Mutating a minibinder against a RelE/ParE family toxin

The target is a type II toxin-antitoxin system RelE/ParE family toxin from Alphaproteobacteria.

Target sequence: MTFRIVFRASARRDIEVLAGHSEIRWGKRQTRQYLDELESNIQQLVDNPLRYPEFEPRPNLRRMNCGRHAVFYAVEEGRIEIVRVLHVASDLNQLI

Starting binder: MEEEKGLKYNAFLALLDDVEDDEEAGREIFRQFERYFRRKFGEKYAEILREMFEYWLRRIRSR

Every structure and outcome here is a computed prediction, not a laboratory measurement.

How does a mutant with E3F and D17E compare with the starting binder? Prediction: It probably underperforms. In the binder's first helix, Glu3 rests against target Ala89 and Ser90, while Asp17 forms a salt bridge with target Arg84. The mutant cannot be placed reliably, so contacts do not reveal which mutation hurts. The starting binder remains the template, the design that further mutations build on.

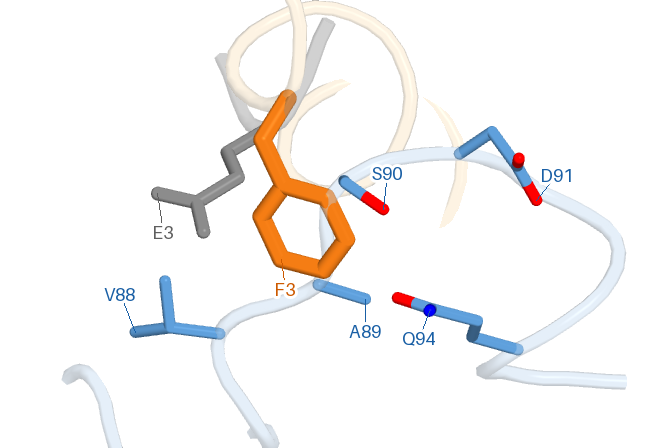
E3F overlaid on the template's pose near target Ala89 and Ser90, with the old side chain gray, the new one orange and target residues blue. Here and below, any dashes link polar atoms that lie close in one sampled model; only those that persist from model to model count as bonds in the text.

Would adding E3P and K8H improve the template? Prediction: Yes, an improvement. Pro3 keeps the contact with target Ser90. His8 lies against target Phe55 and Pro57 as Lys8 did, but no longer holds a full positive charge beside target Arg63. Easing that repulsion may help, and proline often suits the start of a helix, though their effects cannot be separated. Both mutations enter the template.

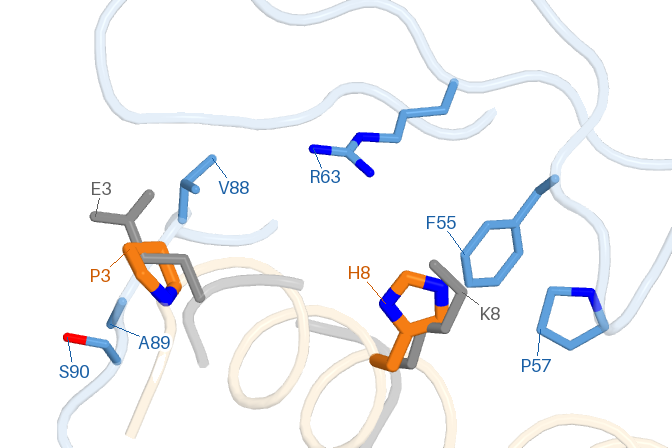
E3P and K8H with target Phe55, Pro57, Arg63 and Ser90.

Good or bad for binding: N10A with L15V? Prediction: Very bad. In the template, Asn10 touches target Leu95, and Leu15 meets target Arg58 and Leu61. Shorter side chains may fail to reach, and valine is a poorer helix former, but there is no dependable pose to check. The template stands.

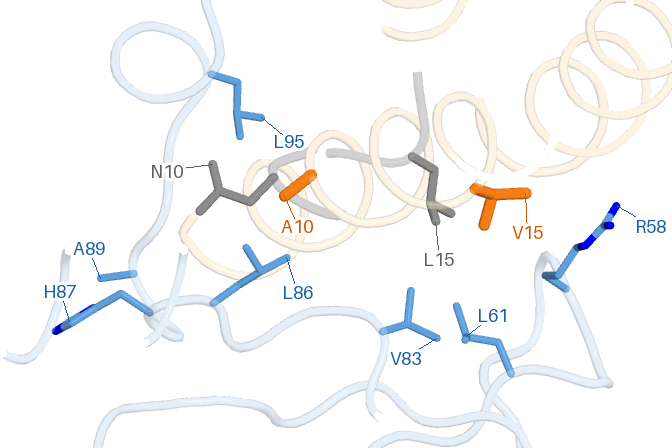
N10A and L15V with target Arg58, Leu61 and Leu95.

Which way does affinity move with E2L and F33K? Prediction: Sharply downward. Binder Glu2 only grazes target Ser90, whereas Phe33, in the binder's second helix, covers target Phe55, Pro57 and Arg58. The mutant's placement is uncertain, but lysine seems ill suited to a greasy patch bordered by arginine. Neither mutation is kept.

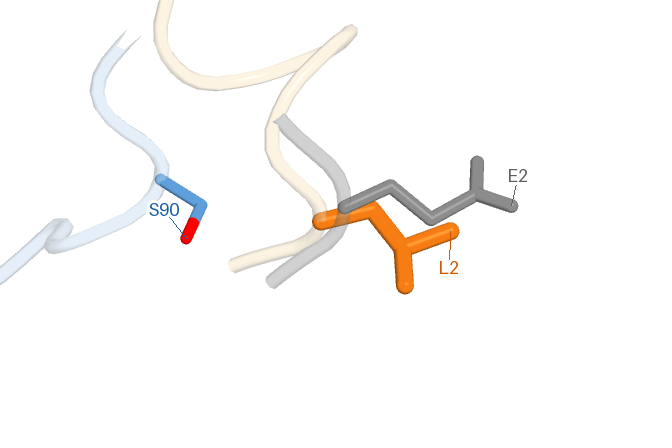
E2L overlaid on the template's pose near target Ser90.

What is the effect of N10R on binding? Prediction: Favourable, with binding expected to improve. Where Asn10 leaned on target Leu95, Arg10 hydrogen bonds to the backbone of target His87, Val88 and Ala89. Binder Leu7 also gains contact with target Leu86. This lone mutation earns the credit, probably because arginine has the length and the donor groups to reach backbone carbonyls. The mutant becomes the template.

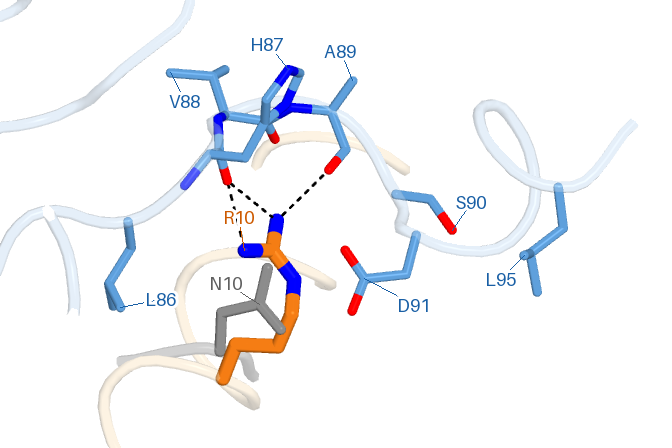
N10R with target His87, Val88, Ala89 and Leu95.

How does R10L with A11S measure up against the template? Prediction: It probably falls far short. No trustworthy pose emerges. Leucine cannot replace Arg10's hydrogen bonds to the target backbone, and serine adds a polar group where Ala11 meets target Phe55. Either could be costly, and both are dropped.

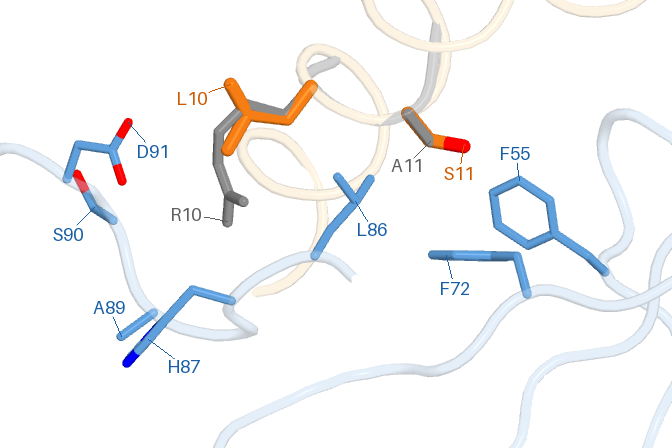
R10L and A11S overlaid on the template's pose near target Phe55, His87 and Ala89.

Would switching to a mutant with E2N and R10N improve the binder? Prediction: No, a large setback. Asn2 just brushes target Asn93, where Glu2 had no steady partner. Asn10 gives up the backbone hydrogen bonds and only skims target Leu86, His87 and Leu92, while binder Leu7 loses target Leu86. This mirrors the gain from N10R, making the reversal the likely cause. The template is unchanged.

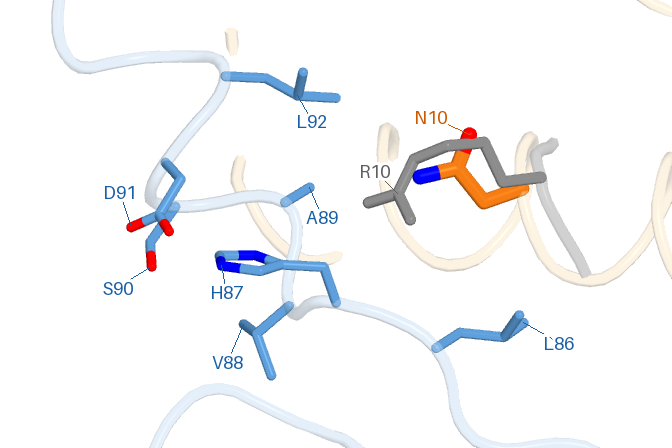
R10N with target Leu86, His87, Val88, Ala89 and Leu92.

Are P3W and L15F good or bad for binding? Prediction: Bad, by a wide margin. Trp3 settles against target Val88, which Pro3 hardly reached. Phe15 keeps Leu15's contact with target Leu61 and adds target Phe55, Arg58, Phe72 and Arg84. Binder Phe33 gains target Arg58, but binder Gln32 loses its hydrogen bond to that residue, and binder Leu7 loses target Leu86. The bulky rings may shift the helices, so more contact need not mean a better fit. The mutant is set aside.

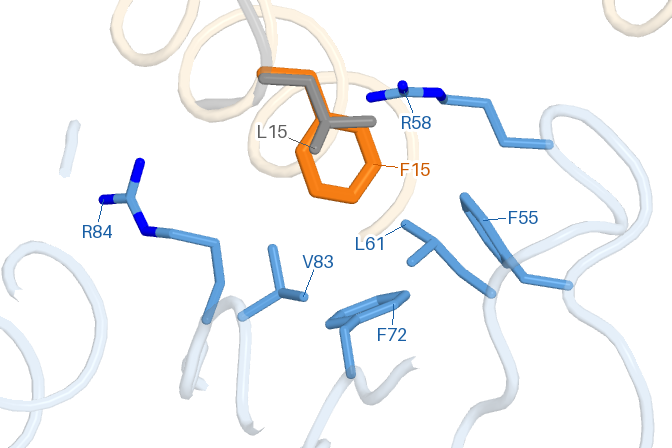
L15F among target Phe55, Arg58, Leu61, Phe72 and Arg84.

Where does affinity go with R10I and F33M? Prediction: Steeply downward. Isoleucine cannot make Arg10's hydrogen bonds, and methionine replaces the flat Phe33 ring on target Phe55 and Pro57 with a flexible chain. Without a credible pose, both are only plausible causes. The template stays.

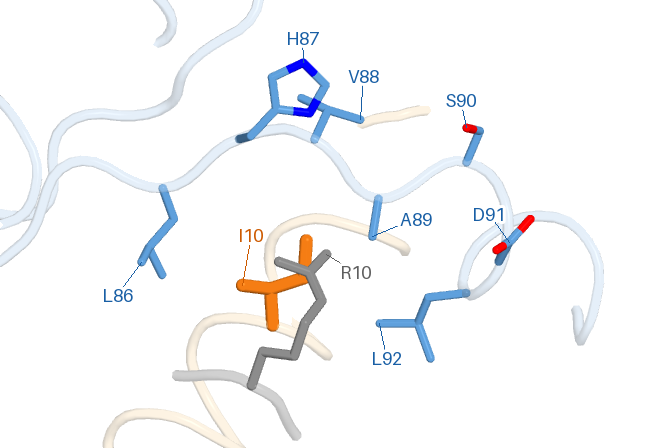
R10I with target His87, Val88 and Ala89.

How do H8W and A14E affect binding? Prediction: Very unfavourably, with binding expected to suffer. His8 lies on target Phe55 and Pro57. Ala14 nestles against target Arg84 and Leu86, and its backbone hydrogen bonds to that arginine. The mutant has no clear pose, perhaps because one or both sites lack room for a larger side chain. Neither mutation carries forward.

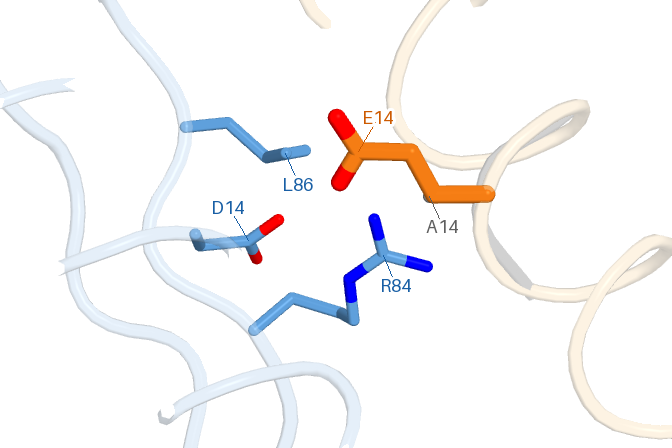
A14E overlaid on the template's pose near target Asp14, Arg84 and Leu86.

How does P3Y with Q32L fare against the template? Prediction: It probably does much worse. Pro3 makes only glancing contact with target Val88, while Gln32 hydrogen bonds to target Arg58, which leucine's side chain cannot do. That loss or the bulk at binder position 3 may be responsible, though the pose is too uncertain to tell. The template holds.

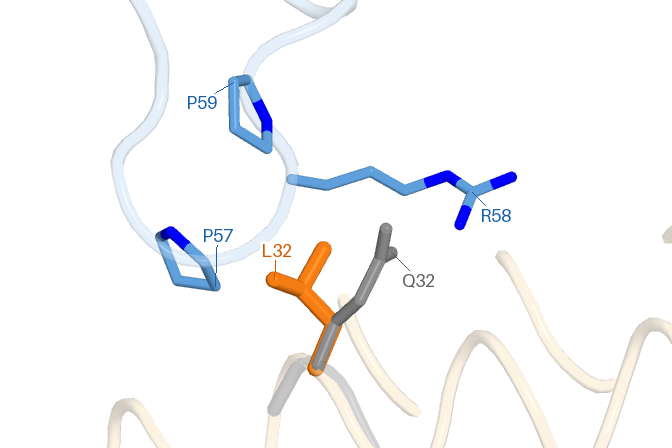
Q32L overlaid on the template's pose near target Pro57, Arg58 and Pro59.

Would R10Y and L15K give a better binder? Prediction: No, a major setback. The mutant finds no convincing placement. Tyrosine is unlikely to reproduce Arg10's grip on the target backbone, and lysine brings a charge to Leu15's hydrophobic contact with target Leu61. Both are discarded.

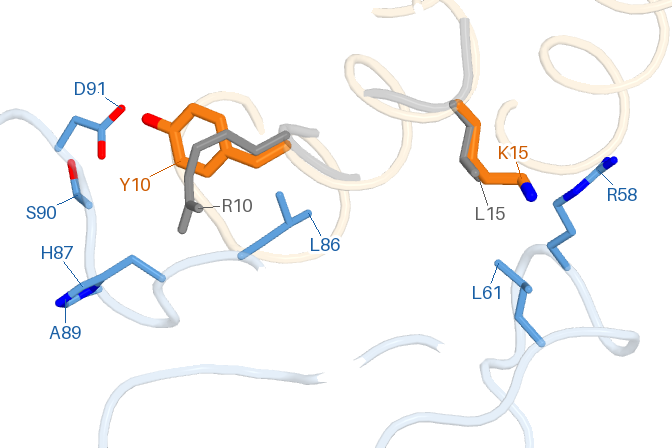
R10Y and L15K overlaid on the template's pose near target Arg58, Leu61 and His87.

Good or bad for binding: E4Q with F33R? Prediction: Very bad. Glutamine removes the charge behind Glu4's salt bridge to target Arg63, and arginine puts a charge where Phe33 covers target Phe55 and Pro57. No firm pose confirms either explanation, but the result echoes the mutant containing F33K. The template is retained.

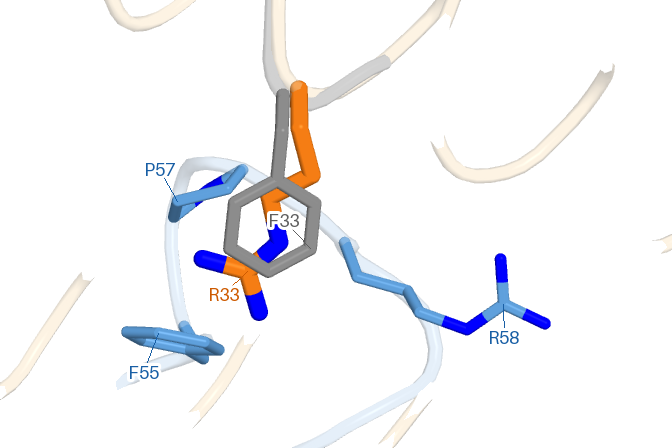
F33R overlaid on the template's pose near target Phe55, Pro57 and Arg58.

In which direction do G6L and D17E move affinity? Prediction: Upward. Asp17 only just reaches target Arg84 in this template, and the longer Glu17 makes a salt bridge with it. Leu6 lightly touches target Ser90, where Gly6 had no steady contact, and may also stabilise the helix. The gain comes although binder Leu7 loses target Leu86 and binder Arg10 loses its bond to target Val88. D17E fared worse alongside E3F, so its partner mutation or the surrounding sequence seems to matter. Both mutations join the template.

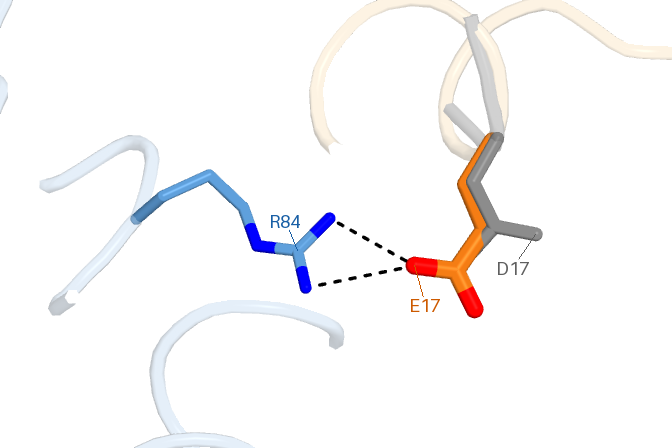
D17E with target Arg84.

What do F41R and S62A do to binding? Prediction: The effect is strongly unfavourable. The mutant lacks a reliable pose, yet neither binder Phe41 nor Ser62 steadily touches the target, so contacts do not explain it. Phe41 may help support the binder's own fold. The mutations are not adopted.

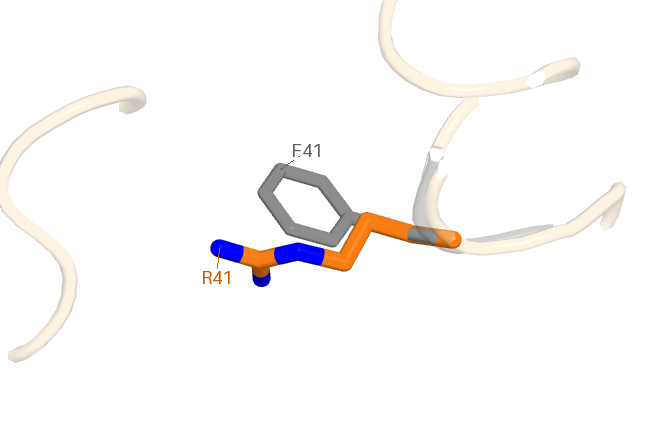
F41R overlaid on the template's pose, with no target residue close enough to draw.

How does P3I with Y36H compare with the template? Prediction: It probably underperforms badly. Pro3 skims target Val88 and Ser90, and Tyr36 rests on target Glu56 and Pro57. The smaller histidine may cover that loop less well, or losing proline may alter the start of the first helix, but an uncertain pose leaves this open. The template remains.

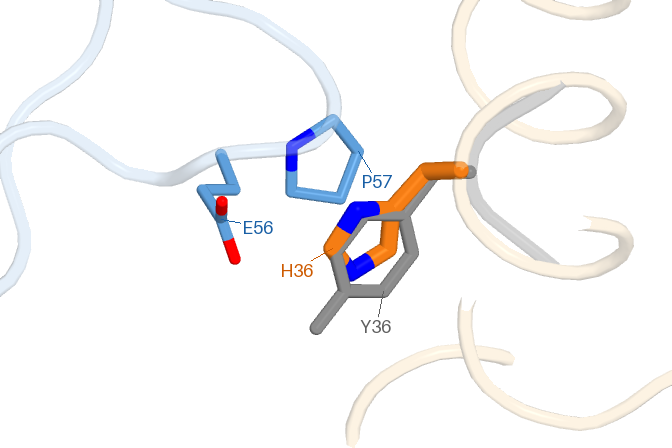
Y36H overlaid on the template's pose near target Glu56 and Pro57.

The best design carries E3P, G6L, K8H, N10R and D17E. It is predicted to be far better than the starting binder, with a confidently modelled interface.

Final binder: MEPEKLLHYRAFLALLEDVEDDEEAGREIFRQFERYFRRKFGEKYAEILREMFEYWLRRIRSR

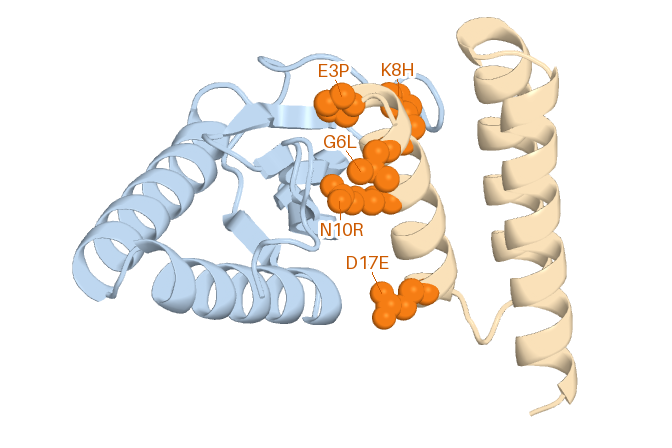
The final complex, with the target pale blue, the binder pale orange and the side chains changed by E3P, G6L, K8H, N10R and D17E as orange spheres.

The predictions favour a hydrophobic centre of modest side chains on the binder's first helix: Leu7 against target Arg63, Ala70 and Phe72, Ala11 against target Phe55, Ala14 against target Arg84 and Leu86, and Leu15 against target Leu61. The rings of binder His8, Phe33 and Tyr36 cover the target loop from Phe55 to Pro57.

Around that centre, they favour acids facing the target's arginines, with binder Glu4 paired to Arg63, Glu17 to Arg84, and Asp18 to Arg8 and Arg84. Binder Gln32 hydrogen bonds to target Arg58, and binder Arg39 pairs with target Glu56. The best-supported choice is arginine at binder position 10, which reaches the backbone of target His87.

Since the other mutations come in pairs, the warnings are less certain. The predictions lean against losing Arg10, placing positive charge at binder positions 8, 15 or 33, adding aromatic bulk at positions 3 or 15, and assuming that residues away from the interface are free to change.